A single tryptophan stands out on the bacterial toxin HicA. It sits on a helix that, together with neighbouring strands and loops, forms the site addressed here by an antibody Fv. Every structure and binding effect below is computed, and none is measured.

The target sequence: MSQPIFQQLQHGQELSFNEVQRLIGQLGFRQVSLSRLHFIYAHDKVRELLSLQNADGKVKSWQLRQILYLVQKYQLEEV

The starting antibody: VH: EVQLVESGGGLVQPGGSLRLSCAASGYDIEFYAIHWVRQAPGKGLEWVARVSPGEGSTSYNQKFKGRFTLSVDNSKNTAYLQMNSLRAEDTAVYYCARFILDWWGQGTLVTVSS VL: DIQMTQSPSSLSASVGDRVTITCRSSQSITDSESGNVLHWYQQKPGKAPKLLIYTTSHLGSGVPSRFSGSGSGTDFTLTISSLQPEDFATYFCSQQNDDSATFGQGTKVEIK

Folding the sequences together gives this model.
Amino acid sequence: MSQPIFQQLQHGQELSFNEVQRLIGQLGFRQVSLSRLHFIYAHDKVRELLSLQNADGKVKSWQLRQILYLVQKYQLEEV
Amino acid sequence: EVQLVESGGGLVQPGGSLRLSCAASGYDIEFYAIHWVRQAPGKGLEWVARVSPGEGSTSYNQKFKGRFTLSVDNSKNTAYLQMNSLRAEDTAVYYCARFILDWWGQGTLVTVSS
Amino acid sequence: DIQMTQSPSSLSASVGDRVTITCRSSQSITDSESGNVLHWYQQKPGKAPKLLIYTTSHLGSGVPSRFSGSGSGTDFTLTISSLQPEDFATYFCSQQNDDSATFGQGTKVEIK
């Protein structure tokens, strides 16, 4: 599992919230919430839902670990 | 496979204390919020408290203020609900559930009676 | 706090019937300024609740397509298009945000 998107997400603390959103969209996550405070995402191959919060333009480190965990668990690839 | 298993329920006298456990398996508990929700016999669902993933910030239903405390031990993949100063109206099945309450444990019964 | 009110409190229906349950919030929960999302749960006697519908209209894992959710603002609906014997249960709506969750009082569905 050495996709360019995965490698970018491993350094995700250097990325903006919007850049992380774009990267998970490229992996097939789609936003299913209507609330700006809860960015809930679903993926056709992922049983879990993903929640992101915009923390002053950034994603918190535990959320990045969660994303990496799901990408590895389901072997997600760019769509 | 994801599982949440509650334990620690039982019979306790009014004014007593119990600590409930929610043991998670199949995922790391640090990734998703853990909630406690209770259901008194024959009644609906009542949200009790939440601990957030990561740093473990907590939020409580104000109805229980000062009596209930949530904590997490990531090394044991387990969340805890400490319940103090228990009253008869606290008699309920206590469930733990994660995230948007998409996975629930089987519940543990707490009975507060003389 | 946001209060959730379900209607009806109970209903009785036959297999094959279309069943509709409504949930009303005390304030709007689908506008862009709220942090609230709406979910539906099914609970059978002696069992834990099970996620049925998340974020107003999305089916939970393994949930049959006869279940659907809709709504916006303060008014939300769970529909069972063709009631089956296994759908005998109590249904709860909920709203959830960063601070808390609240549940409707429940709707008990009984099979005639």

Antibody residues carry the prefix HC (heavy chain) or LC (light chain), and residues without one belong to HicA. Numbering runs sequentially along each chain and follows no antibody scheme.

## Candidate 1: an acid in CDR-L1

Is binding lost with LC S34D? No, it's predicted to be preserved. LC Ser34 has no consistent partner on the target, and the aspartate only grazes Leu37. The position seems too peripheral for the added charge to matter, and the starting design remains the running best.

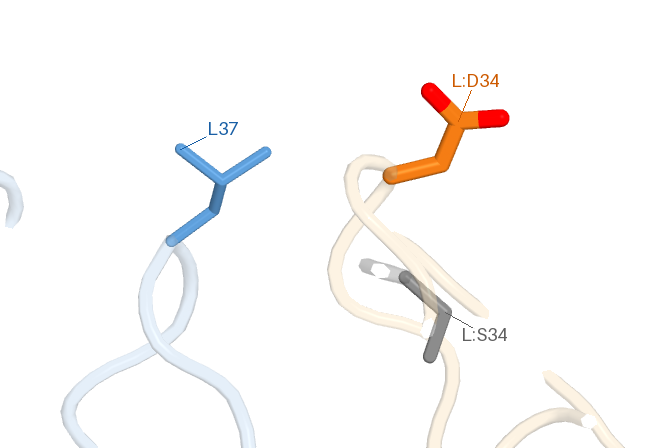
LC S34D near Leu37, with the old binder laid onto the new pose, the old side chain gray, the new one orange and the target blue. Each close-up shows one of several predicted models, with close polar atoms joined by dashes; the text follows the consensus of the predictions, so the two can differ.

## Candidate 2: two larger side chains

Would you expect LC V37I + LC H58Y to loosen the antibody's hold? No, the modelled hold is unchanged. LC Ile37 rests against Ile40, on a target strand, as the valine does, and LC Tyr58 inherits the histidine's contact with Val32. The extra bulk finds no new partners, and neither mutation is kept.

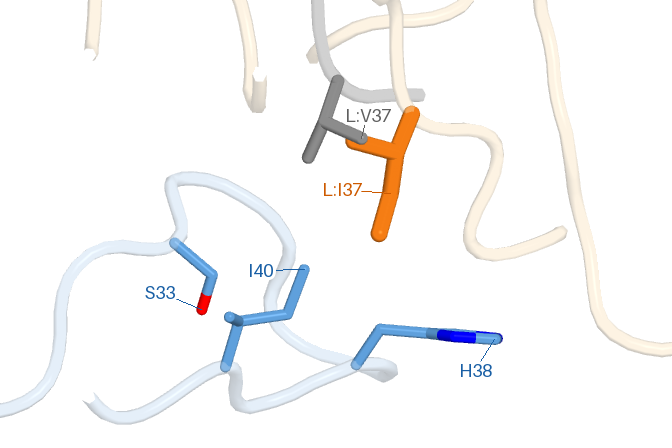
LC V37I with the target's Ser33, His38 and Ile40.

## Candidate 3: the first loop of each chain

Is binding preserved in the HC G26Q + LC V37I variant? Yes, essentially preserved in the prediction. HC Gly26 skims Tyr69 and Lys73, the glutamine skims only Lys73, and LC Ile37 again meets Ile40. Elsewhere, gains and losses may cancel: HC Tyr32 picks up Tyr69, for example, while HC Glu30 loses its salt bridge to Arg65. The running best stands.

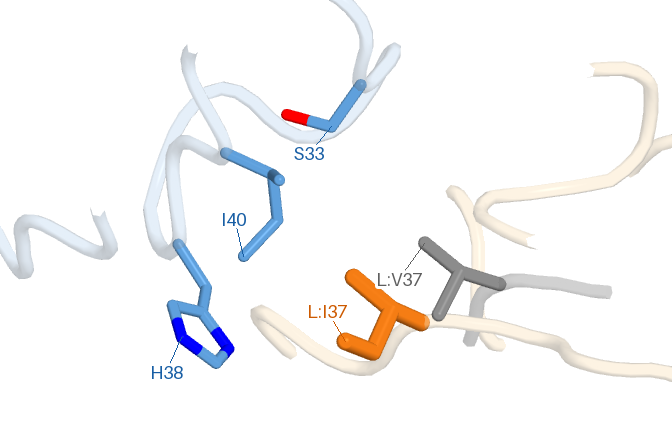
The LC V37I half of this pair, beside Ser33, His38 and Ile40 of HicA.

## Candidate 4: moving an aromatic ring

Is HC F31G + HC G54Y a stronger binder than the running best, or a weaker one? Neither; it's predicted to bind equivalently. HC Phe31 lies against Arg65, Gln66 and Tyr69 on the helix, whereas glycine there merely brushes Trp62.

In CDR-H2, HC Tyr54 replaces a glycine's faint touch on Trp62 with packing against Gln53, Lys60 and Trp62, plus a hydrogen bond to Lys60. The pose shifts, and the new ring may compensate for the missing one. The pair is set aside.

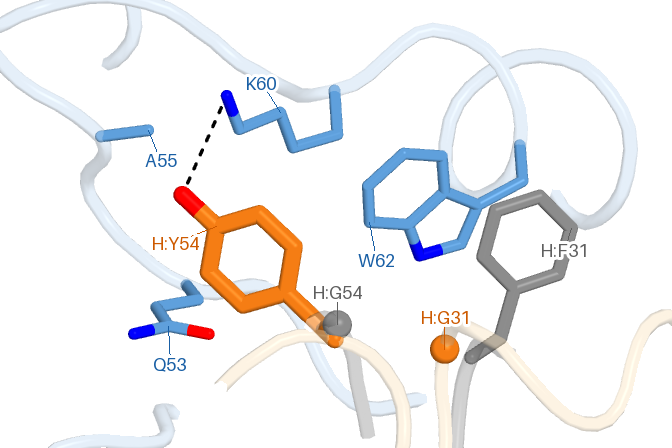
HC F31G + HC G54Y with the target's Gln53, Ala55, Lys60 and Trp62, the old binder laid onto the new pose.

## Candidate 5: two new charges

Is the HC P53D + LC N97R variant a stronger binder than the running best? No, it computes as equivalent. HC Asp53 leans on Trp62 as the proline does, and neither asparagine nor arginine at LC position 97 holds a target contact. Next door, LC Asp98 lets go of His38 at no evident net cost. Neither mutation goes forward.

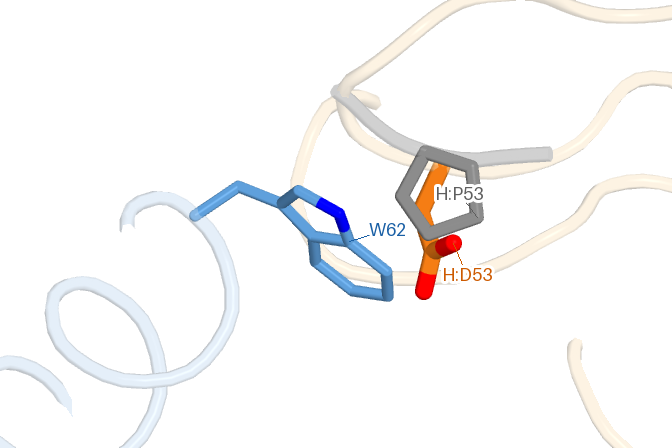
HC P53D next to the target's Trp62.

## Candidate 6: the third loop of each chain

Does the antibody bind better with HC F99G + LC N97D? No, predicted binding is about the same. Glycine gives up the packing of HC Phe99 against Leu49 and Ser51, while LC Asp97 just reaches His38. A new hydrogen bond from HC Tyr32 to Glu48 may offset the loss, or the ring may contribute little. The starting design stays.

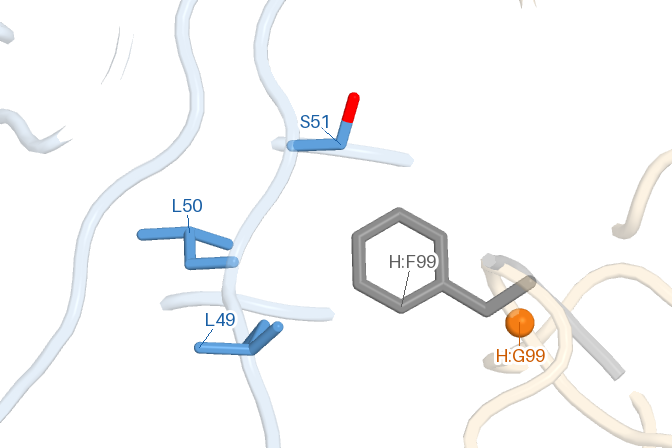
HC F99G opposite Leu49, Leu50 and Ser51 of HicA.

## Candidate 7: a framework hydroxyl

Is binding lost with LC Y54F? No, the model preserves it. This framework residue covers Val32 and Leu49 with either side chain, which suggests that these nonpolar partners need the ring more than the hydroxyl. The running best keeps its tyrosine.

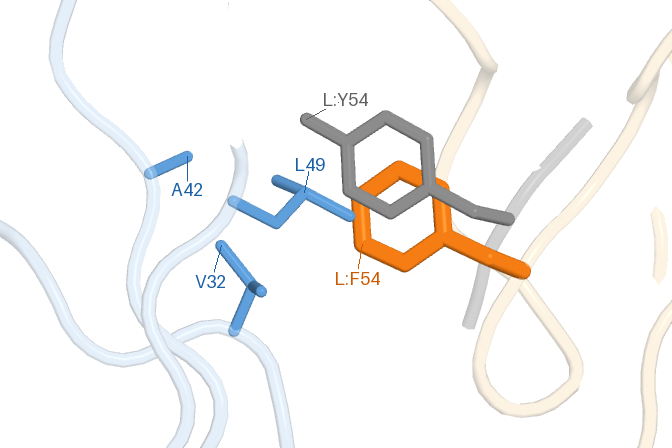
LC Y54F among the target's Val32, Ala42 and Leu49.

## Candidate 8: two HC aromatics

Would you expect HC Y32F + HC F99N to loosen the hold on HicA? No, the pair is predicted to tighten it. HC Tyr32 contacts Glu48 and Gln66, and phenylalanine adds Tyr69 and Leu70. In CDR-H3, HC Asn99 trades the old packing on Leu49 and Ser51 for a hydrogen bond to the Leu49 backbone. Nearby, HC Asp28 gains Tyr69 and HC Arg98 gains Glu48, though the salt bridge from HC Glu30 to Arg65 goes.

A ring without its hydroxyl plausibly settles more easily against the helix's nonpolar side chains, and a small amide suits an available backbone group. Neither mutation is tested alone, so the credit can't be divided. Both enter the running best.

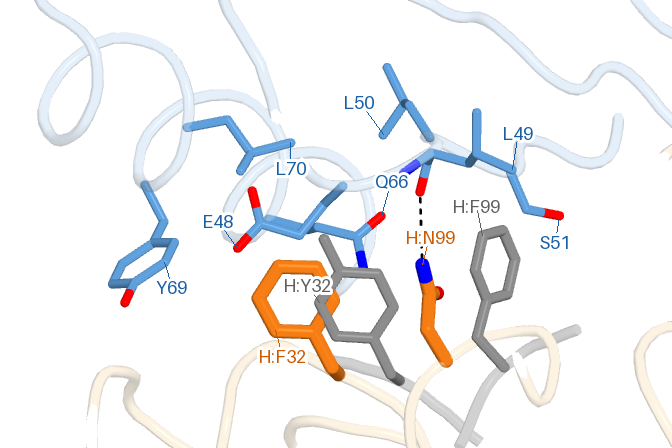
HC Y32F + HC F99N with the target's Glu48 to Ser51, Gln66, Tyr69 and Leu70.

## Candidate 9: acid to aromatic in CDR-L3

Is binding preserved in the LC D98Y variant? Preserved and improved, by the prediction. Both side chains sit against Gln53, and the only added contact lies elsewhere, between HC Ser52 and Trp62. A broad, neutral ring may suit this loop better than a charge, but the contacts don't clearly explain the gain. LC Tyr98 is carried forward.

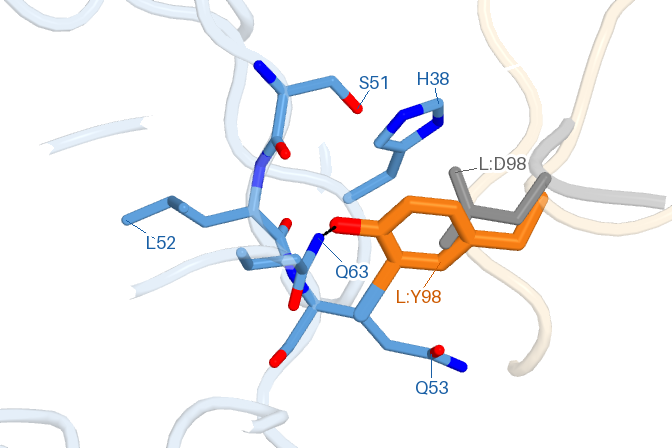
LC D98Y with His38, Ser51, Leu52, Gln53 and Gln63 of HicA.

## Candidate 10: a leucine and a glutamine

Which better describes HC F31L + LC G60Q: stronger than the running best, or weaker? A stronger binder, as modelled. HC Leu31 retains the phenylalanine's packing on Arg65 and Tyr69 and its backbone hydrogen bond to Gln66. In CDR-L2, where glycine has no stable contact, LC Gln60 hydrogen-bonds to the Arg47 backbone.

HC Asp102 also gains a bond to the Leu49 backbone, HC Tyr27 meets Tyr69 and LC Tyr98 meets Leu37, while HC Phe32 leaves Glu48. Better anchoring along the target's loop is a plausible cause, although either mutation could be responsible. This becomes the running best.

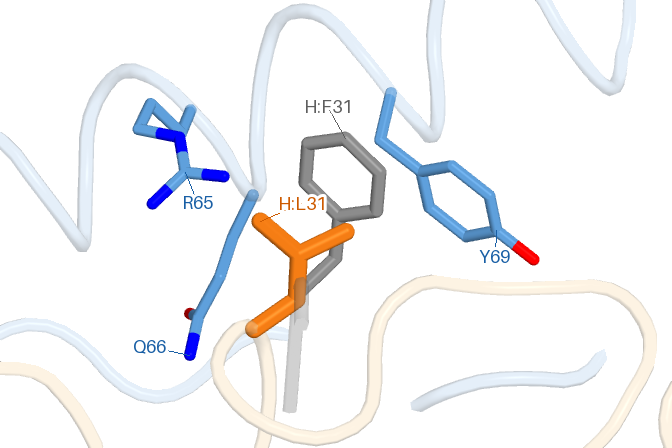
HC F31L beside the target's Arg65, Gln66 and Tyr69.

## Candidate 11: one tyrosine in, one out

Is the LC H58Y + LC Y98N variant stronger than the running best? No, it's predicted to be equivalent. LC position 58 touches Val32 either way. In the running best, LC Tyr98 now lies against Leu37, His38 and Gln53 and hydrogen-bonds to the backbones of Leu37 and Leu52. Asparagine keeps His38 and Gln53 and bonds to His38 instead, apparently a fair exchange. The running best is unchanged.

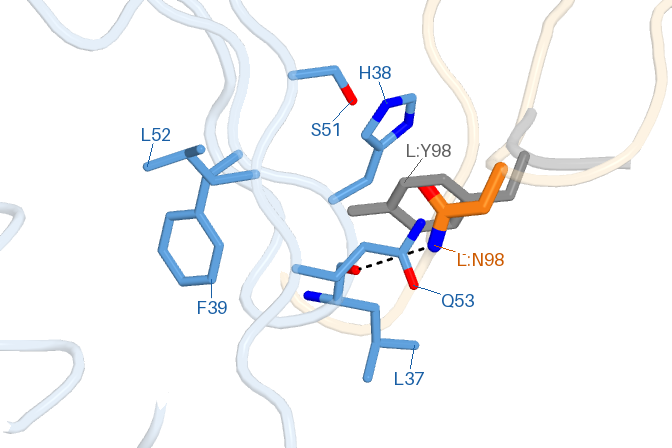
LC Y98N with the target's Leu37 to Phe39 and Ser51 to Gln53.

## Candidate 12: relocating a negative charge

Does the antibody bind better with HC D102N + LC S32D? No, computed binding is about the same. HC Asn102 exchanges the aspartate's bond to the Leu49 backbone for hydrogen bonds with Arg47, so that loop still has a polar partner. LC Ser32 only skirts Ser35 and Arg36, and its replacement skirts just Ser35. Neither mutation is adopted.

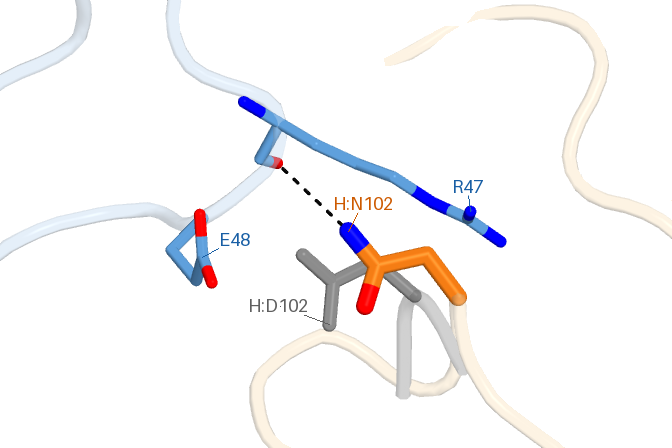
HC D102N near Arg47 and Glu48 of HicA, the old binder laid onto the new pose.

## Candidate 13: ring to branch in CDR-H1

Is binding lost with HC F32I? Yes, predicted binding declines sharply. HC Phe32 presses against Gln66 and Tyr69, while isoleucine manages only a glancing contact with Trp62. The bond from HC Asp102 to Leu49 and the contact between LC Tyr98 and Leu37 also disappear.

Hydrophobicity alone seems insufficient here. Tyrosine and phenylalanine both reach Gln66, so the position probably needs a ring's length and flat face. HC Phe32 stays.

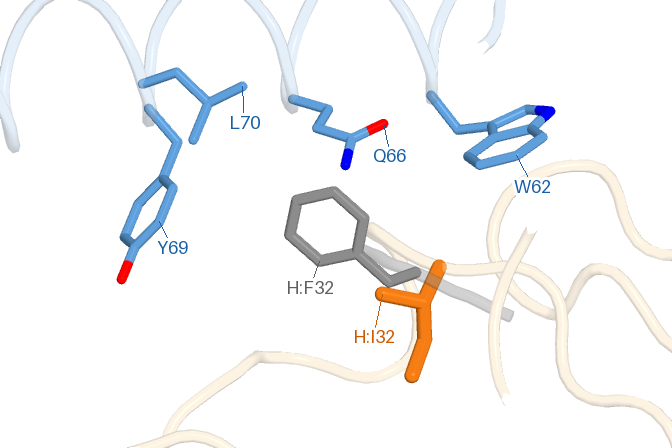
HC F32I with the target's Trp62, Gln66, Tyr69 and Leu70.

## Candidate 14: an aspartate and a methionine

Would you expect HC L31D + LC Y98M to loosen the hold? Yes, the modelled hold loosens greatly. HC Asp31 keeps the backbone bond to Gln66 and forms a salt bridge with Arg65, but gives up leucine's packing on Arg65 and Tyr69. LC Met98 still touches His38 and Gln53, yet loses Leu37 and both of tyrosine's hydrogen bonds.

An exposed salt bridge often repays little of the cost of lost packing, and methionine lacks the polar groups of tyrosine or asparagine. Either mutation, or both, could explain the drop. The running best stands.

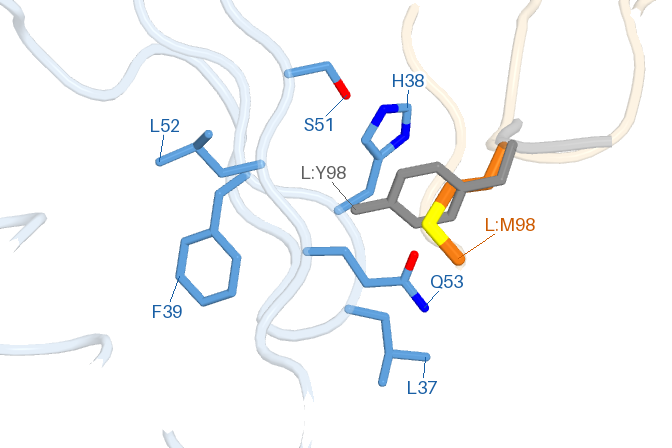
LC Y98M with Leu37 to Phe39 and Ser51 to Gln53 of HicA.

## Candidate 15: swapping polar and nonpolar

Is binding preserved in the HC D102W + LC V37N variant? No, it's predicted to be reduced. HC Trp102 spreads over Arg47, Glu48 and Leu49 but forfeits the aspartate's bond to the Leu49 backbone. LC Asn37 only brushes Ser33 and Ile40, where valine sits snugly on Ile40. Hydrogen bonds from LC Gly35 to His38 and from LC Tyr98 to Leu52 go too. The added surface apparently fails to cover these losses, though the two mutations can't be judged separately. Both are dropped.

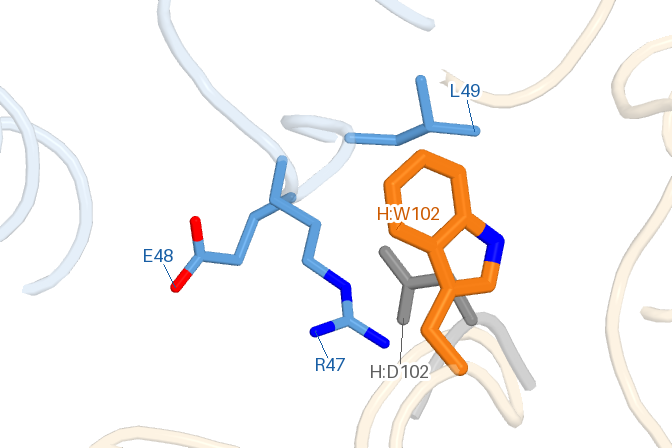
HC D102W alongside the target's Arg47, Glu48 and Leu49.

## What HicA wants from a binder

The overall best is candidate 10, which carries HC F31L + HC Y32F + HC F99N + LC G60Q + LC D98Y. It is predicted to bind far better than the starting design, with moderate confidence in the modelled interface.

Its sequence: VH: EVQLVESGGGLVQPGGSLRLSCAASGYDIELFAIHWVRQAPGKGLEWVARVSPGEGSTSYNQKFKGRFTLSVDNSKNTAYLQMNSLRAEDTAVYYCARNILDWWGQGTLVTVSS VL: DIQMTQSPSSLSASVGDRVTITCRSSQSITDSESGNVLHWYQQKPGKAPKLLIYTTSHLQSGVPSRFSGSGSGTDFTLTISSLQPEDFATYFCSQQNYDSATFGQGTKVEIK

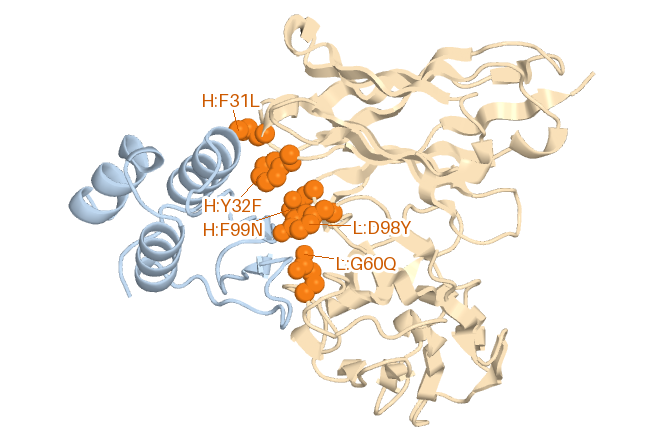
The whole final complex, with HicA pale blue, the antibody pale orange and side chains that differ from the start as orange spheres.

Along the helix bearing Arg65, Gln66 and Tyr69, the predictions favor nonpolar packing from CDR-H1. The clearest preference is for an aromatic ring at HC position 32, with leucine serving beside it at HC position 31.

Along the loop from Arg47 to Leu49, they favor polar side chains that can hydrogen-bond to backbone: HC Asn99, LC Gln60 and aspartate or asparagine at HC position 102. That evidence all comes from paired mutations.

Near His38 and Gln53, tyrosine at LC position 98 is favored over aspartate, and asparagine looks like a workable alternative. Ile40 accepts valine or isoleucine at LC position 37, and Val32 and Leu49 accept tyrosine or phenylalanine at LC position 54.

The predictions argue most directly against replacing the HC Phe32 ring with a branched side chain such as isoleucine. They also disfavor combinations that put a polar residue at a packing position while removing hydrogen bonds to the target's backbone, even when a salt bridge or a larger side chain comes in return.